User: An arginine sits beside a hydrophobic patch on the helices of my target, a SiaC family regulatory phosphoprotein domain-containing protein from Bacteroidota. How does my antibody Fv meet this site?

Target: MEKISIEPTKKSLEVECAPGYFKLSGNSILSDPRKFFKPIVEWVEVYVQQPEELTTIDLKLEYVDTASVQSVFDIMRMFKPLQEQDKEVAVNFYFEFDDPELLELGEIMEGRLGIKFNFIEYQ

Starting Fv: VH: QVQLVQSGAEVKKPGASVKVSCKAFGYTFIKAAIHWVRQAPGQGLEWVGWISTWKGETNYAQKFQGRVTMTRDTSISTAYMELSRLRSDDTAVYYCARTKLPLLSLDIWGQGTMVTVSS VL: DIQMTQSPSSVSASVGDRVTIACRASESIFFFLNWYQQRPGKAPQLLIYAADKLHSGVPSRFSGSGSGTDFTLTINSLQPEDFATYYCQQTSPNHFTFGGGTKLEIK

Predicted structure:
Amino acid sequence: MEKISIEPTKKSLEVECAPGYFKLSGNSILSDPRKFFKPIVEWVEVYVQQPEELTTIDLKLEYVDTASVQSVFDIMRMFKPLQEQDKEVAVNFYFEFDDPELLELGEIMEGRLGIKFNFIEYQ
Amino acid sequence: QVQLVQSGAEVKKPGASVKVSCKAFGYTFIKAAIHWVRQAPGQGLEWVGWISTWKGETNYAQKFQGRVTMTRDTSISTAYMELSRLRSDDTAVYYCARTKLPLLSLDIWGQGTMVTVSS
Amino acid sequence: DIQMTQSPSSVSASVGDRVTIACRASESIFFFLNWYQQRPGKAPQLLIYAADKLHSGVPSRFSGSGSGTDFTLTINSLQPEDFATYYCQQTSPNHFTFGGGTKLEIK
């Protein structure tokens, strides 16, 4: 599969999509988040048809708007069926030590998705 | 404690501008965005816009585009909303409120600033 | 733009009653729905965030439910201090939208 690598901006996330590795990092404050996320959704749709034995997912969100969180959640849900195929999904959710609101978002996502997150405090 | 304190009431004539301030206490100002919400007498809540205190970026409701300017001064933990070309239907209480991204709940509100526009 | 339709616009109830207030979004807003209480002459106060999470210090007689487009605020065993106006709010990133409000009055 062809890899996706998108550089971050002040308003848009850094994205890495590769076999077995998925990353979203930074800010997402977008007027049309569906347009930004569309190629990423399409990549994940193809990937989950022939996934690696381990898929590592890194989420290091900073300032994200509601529509971006919805897009992130929808993308994460696409990985859920891999667990039914006995493929491992390892989600690392990064949060700053003094950001309890971001941690709570991660916990809400974990509970609603039914995918275990590894919460990683930094700084 | 955590609070937002707004500048005092203003009386303005049509065509003038008003600048309302909102000073934050008790939390790290750049960790939460500031929203502005207004309420005309006897009416519901109307969102005006928000400012990222970290990056200074703004997003305004379409109704206010071209008339509203939101700024902040991180050195004194203060956000500002300036509304220009005032009309009588801009008479309202203007609230500032903070939200911590990404949950986007308005958990702390200022006391409100009454802006009266009359000839 | 996402429109929020709140119903009823007003309700009369007695202390001890159970009251249910509805909020409907014009498109799915997932769980990004907040509820606010505004007492006369006061700033609004956060009650519930993320559809069903109680804000710190909010009495347990308040509860929220719903996901997608249809949301409900329930107040069990009304108290005198609960007579206020209630607003729902969707937290869409480009345009935050409030419901029209529900005025809860003492019967």

Reply: That arginine, target R112, pairs with VL D52, while CDR-L1 phenylalanines and CDR-H3 cover the neighboring helical surface. Every structure and effect here is computed, with no binding measurements behind it. Numbering runs sequentially along each chain, and antibody residues are marked VH or VL.

User: Does VL D52R make this a better or a worse binder?

Reply: A worse binder, by prediction. The CDR-L2 aspartate forms a salt bridge with target R112, and the mutant has no reliable pose. Replacing an attraction with two facing positive charges is the likely cause. The start remains the incumbent, the best design so far.

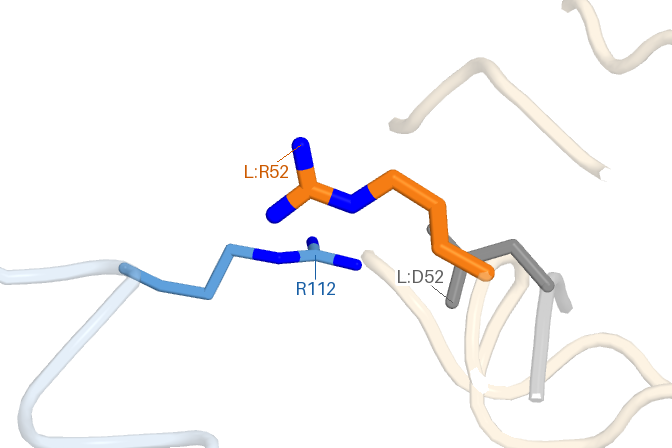
VL D52R, with the old side chain in gray, the new one in orange and target R112 in blue. These views use one predicted model apiece and draw its polar contacts as dashes; the description keeps to bonds found in a majority of the models.

User: Suppose someone swaps in VL S28G. Is that an upgrade for binding?

Reply: No, the prediction is more of a wash. Neither residue at this CDR-L1 position holds a steady target contact. Nearby, VL F30 gains packing against target D74 and VL F31 against target F73, but the incumbent stays.

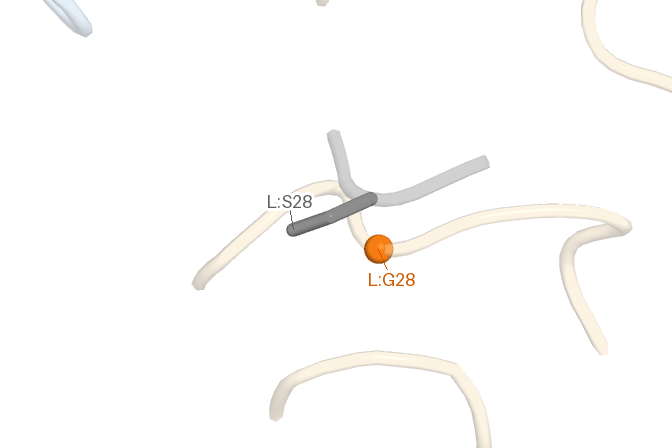
VL S28G, with no target residue close enough to draw.

User: If VH K31L/VL F32N is the only difference from the incumbent, does binding remain the same?

Reply: No, it is expected to decrease. VH K31 in CDR-H1 forms salt bridges with target E96 and D98, and VL F32 in CDR-L1 lies against target T66, V69 and Q70. The mutant cannot be placed with confidence. A charge and a ring disappear together, so this pair cannot show which matters.

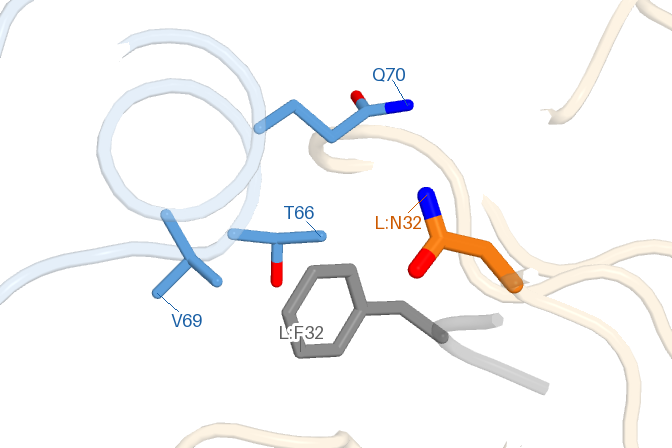
VL F32N, one of the two mutations, with target T66, V69 and Q70.

User: Does the VL F31Y mutant lose affinity for the target?

Reply: Yes, predicted affinity drops. This CDR-L1 phenylalanine rests on target I108 and R112, whereas tyrosine yields no dependable complex. The added hydroxyl may lack room or a hydrogen-bond partner.

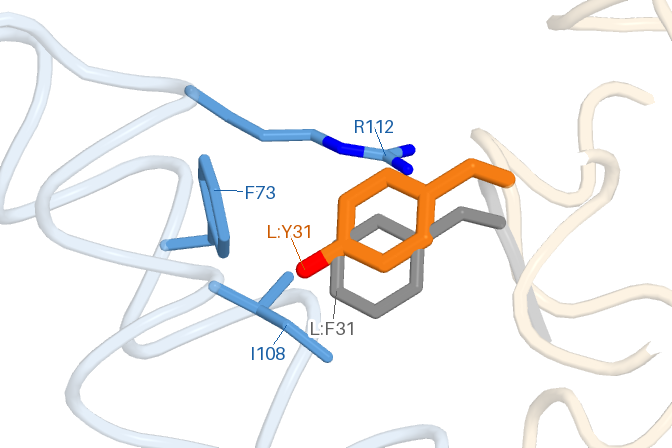
VL F31Y beside target F73, I108 and R112.

User: What's the binding outcome of VL F31L?

Reply: A predicted reduction. The ring's packing on target I108 and R112 again gives way to an uncertain pose. Leucine is hydrophobic but smaller and branched, so the two substitutions together suggest a preference for a flat, nonpolar ring.

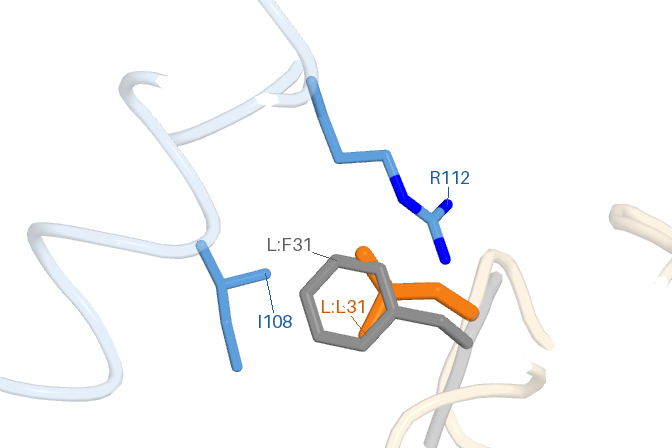
VL F31L beside target I108 and R112.

User: Is the binder better or worse with VH P102G?

Reply: Neither; modelled binding stays comparable. The CDR-H3 proline nestles against target V64, L102 and L105, while glycine only grazes L105. The contacts do not explain why losing that packing costs so little. The incumbent keeps proline.

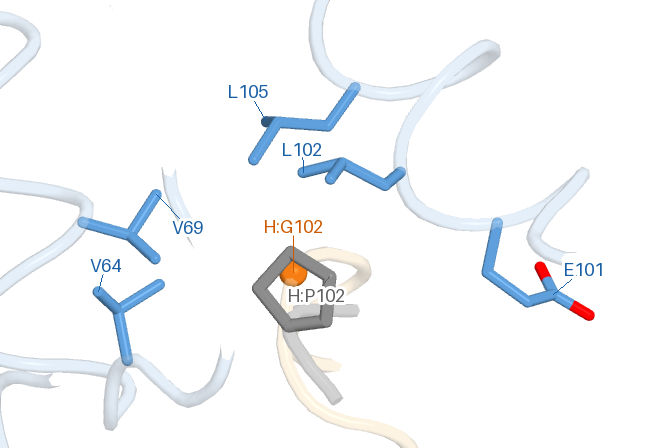
VH P102G among target V64, V69, E101, L102 and L105.

User: Suppose VL F32N goes in alone. Is that an upgrade?

Reply: No, a predicted downgrade. With a small polar amide replacing the ring that covers target T66, V69 and Q70, no convincing pose emerges. This mutation could therefore account for the earlier pair's decline, although the effect of VH K31L remains unknown.

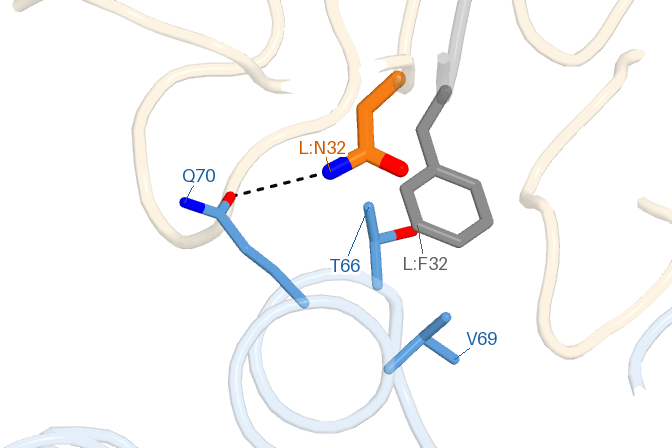
VL F32N with target T66, V69 and Q70.

User: If VH L101S is the only change, does binding remain the same?

Reply: Yes, it is expected to stay about level. Leucine and serine both lean on target Y63 from CDR-H3, so that contact apparently does not require a large hydrophobic side chain. Leucine stays.

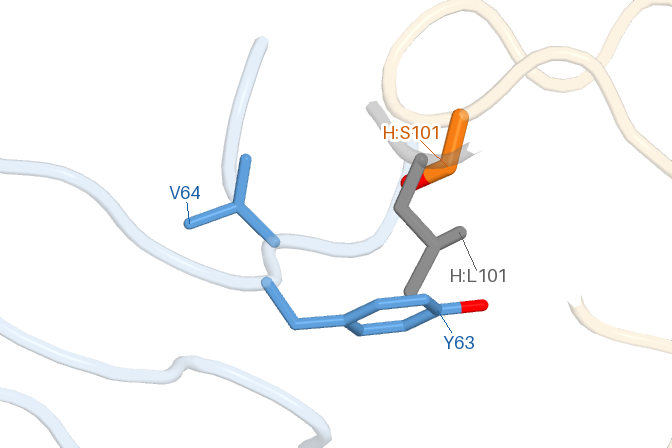
VH L101S next to target Y63 and V64.

User: Does the VL S92Y mutant lose affinity?

Reply: No, it gains predicted affinity and becomes the incumbent. The CDR-L3 serine scarcely reaches target T66, whereas tyrosine lies across T66, A67 and Q70. The ring probably covers helical surface that serine is too short to use.

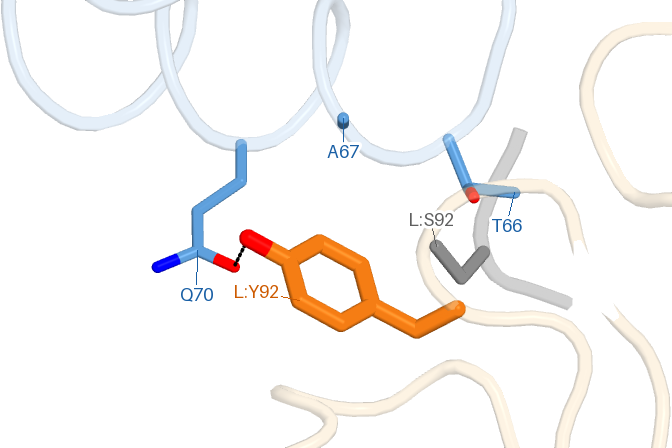
VL S92Y against target T66, A67 and Q70.

User: What's the binding outcome of VL F30D/T91I?

Reply: No meaningful shift is predicted, and neither mutation is kept. VL F30 packs against target Q70; aspartate instead forms a salt bridge with target R77 but sits near the negative D74. In CDR-L3, VL T91 has a backbone hydrogen bond to target T66, which isoleucine merely brushes. Gains and losses may cancel.

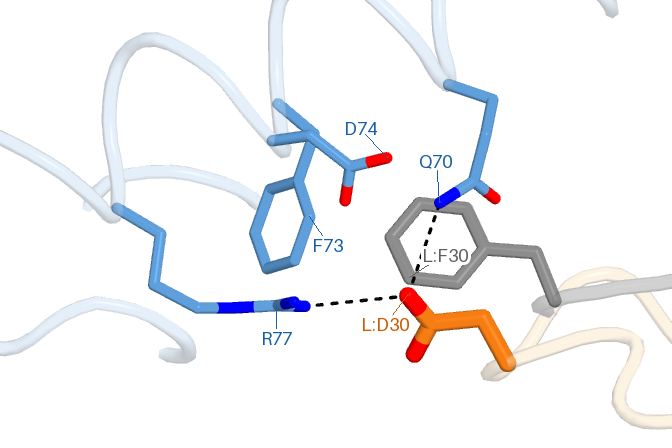
VL F30D with target Q70, F73, D74 and R77.

User: Does VH K55R make a better or a worse binder?

Reply: Neither; computed binding is comparable, and the incumbent stands. The CDR-H2 lysine donates a hydrogen bond to the backbone of target K10, while arginine ends up near the like charge of target K11. Elsewhere, VH L103 gains contact with target I108, perhaps compensating.

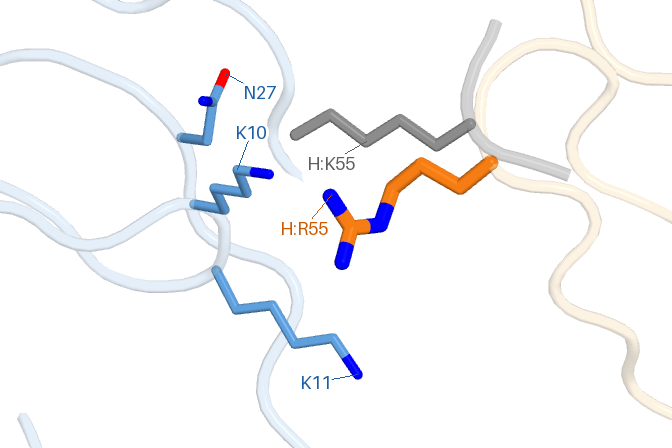
VH K55R near target K10, K11 and N27.

User: Suppose someone swaps in VH K31R/VL T91K. Is that an upgrade?

Reply: No, a large predicted downgrade. The incumbent has a salt bridge from VH K31 to target D98 and a backbone hydrogen bond from VL T91 to target T66; the mutant has no trustworthy pose. Arginine preserves the charge, so a long, charged lysine crowding target T66 is the likelier problem, but neither mutation is tested alone.

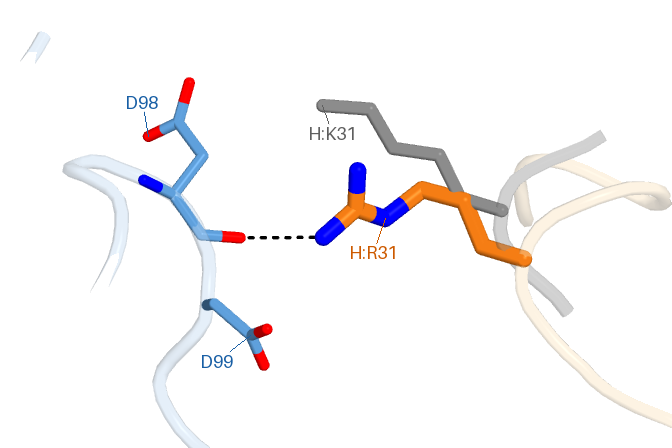
VH K31R near target D98 and D99.

User: If VH K55A/S105K is the only difference from the incumbent, does binding remain the same?

Reply: No, it is predicted to increase, and both mutations join the incumbent. Alanine gives up the hydrogen bond to target K10 and only skims K11. In CDR-H3, serine has no lasting contact, while lysine just reaches target E104. Moving positive charge from a basic patch toward an acidic one plausibly helps, though neither mutation can be credited separately.

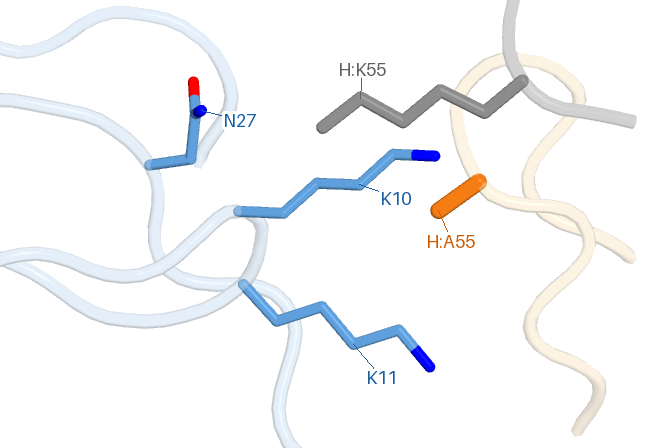
VH K55A near target K10, K11 and N27.

User: Does the VH W54Y mutant lose affinity?

Reply: No, modelled affinity is preserved. Either ring in CDR-H2 packs against target Y63, suggesting that the smaller aromatic suffices. New contacts from VH S52 to target Y63 and VL P93 to target A67 bring no clear advantage, so tryptophan stays.

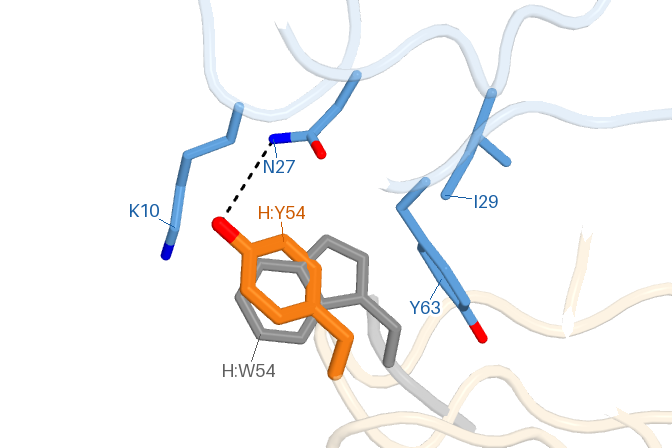
VH W54Y with target K10, N27, I29 and Y63.

User: What's the binding outcome of VH T99L?

Reply: A large predicted improvement, giving a new incumbent. Threonine at the base of CDR-H3 makes no consistent target contact, and leucine only brushes target T66. More happens along the loop: VH L101 gains packing on target D65, VH L104 on target V69, and VH K105 forms a salt bridge with target E101. Leucine may reseat the loop, outweighing the loss of the salt bridge between VH K31 and target D98.

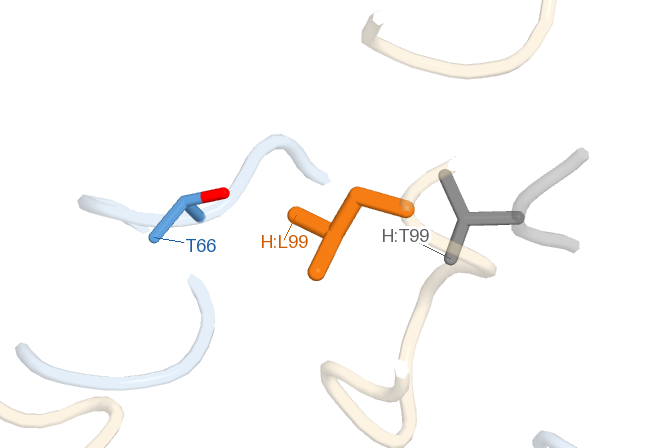
VH T99L beside target T66.

User: Is the binder better or worse with VH K31M/VL Y49R?

Reply: Much worse, by prediction. Methionine retains the lysine's packing on target Y63 and adds a backbone hydrogen bond to it. The framework residue VL Y49 both packs against and hydrogen-bonds to target E104, while arginine offers a salt bridge instead. Losing the ring may be costly, but the contacts do not explain so large a drop, and the two effects cannot be separated.

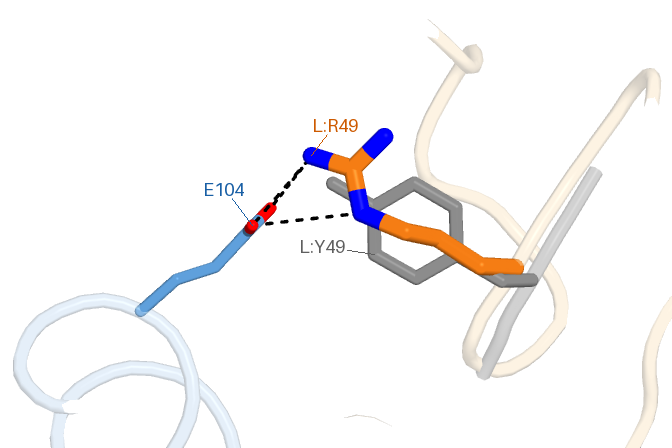
VL Y49R beside target E104.

User: Which design comes out best, and what does this target want?

Reply: The best carries VH K55A/T99L/S105K and VL S92Y. It is predicted to bind far better than the start, with a confidently modelled interface.

Final Fv: VH: QVQLVQSGAEVKKPGASVKVSCKAFGYTFIKAAIHWVRQAPGQGLEWVGWISTWAGETNYAQKFQGRVTMTRDTSISTAYMELSRLRSDDTAVYYCARLKLPLLKLDIWGQGTMVTVSS VL: DIQMTQSPSSVSASVGDRVTIACRASESIFFFLNWYQQRPGKAPQLLIYAADKLHSGVPSRFSGSGSGTDFTLTINSLQPEDFATYYCQQTYPNHFTFGGGTKLEIK

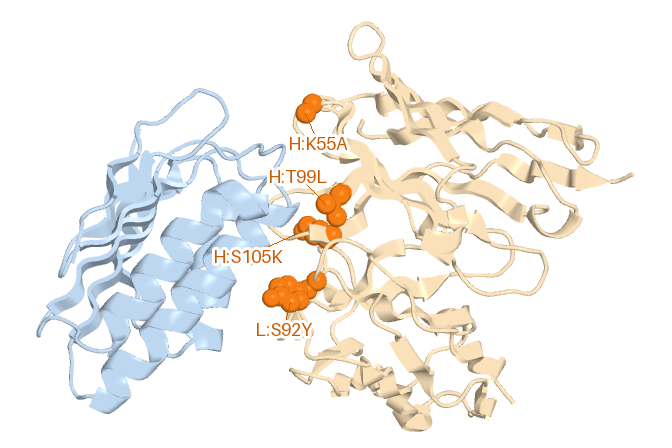
The final complex, with the target in pale blue, the Fv in pale orange and side chains that differ from the start as orange spheres.

The predictions favor aromatic rings on the target's helices: VL F31 against target F73, I108 and R112, VL F32 against target Q70 and F73, and VL Y92 against target Q70 and D74. They also favor leucine at VH 99, apparently supporting a largely hydrophobic CDR-H3 across target Y63, T66, V69 and L105.

Around that core, the favored design matches charges and polar groups. VL D52 pairs with target R112, VH K100 and K105 with target E101, and VL Y49 hydrogen-bonds to target E104, while VH 55 is neutral beside target K11. VL 28 and VH 54, 101 and 102 tolerate the substitutions tried.

The predictions argue against arginine at VL 52, tyrosine or leucine at VL 31, and asparagine at VL 32. Positive residues at VL 49 and 91 also look risky, although each appears only alongside a mutation at VH 31.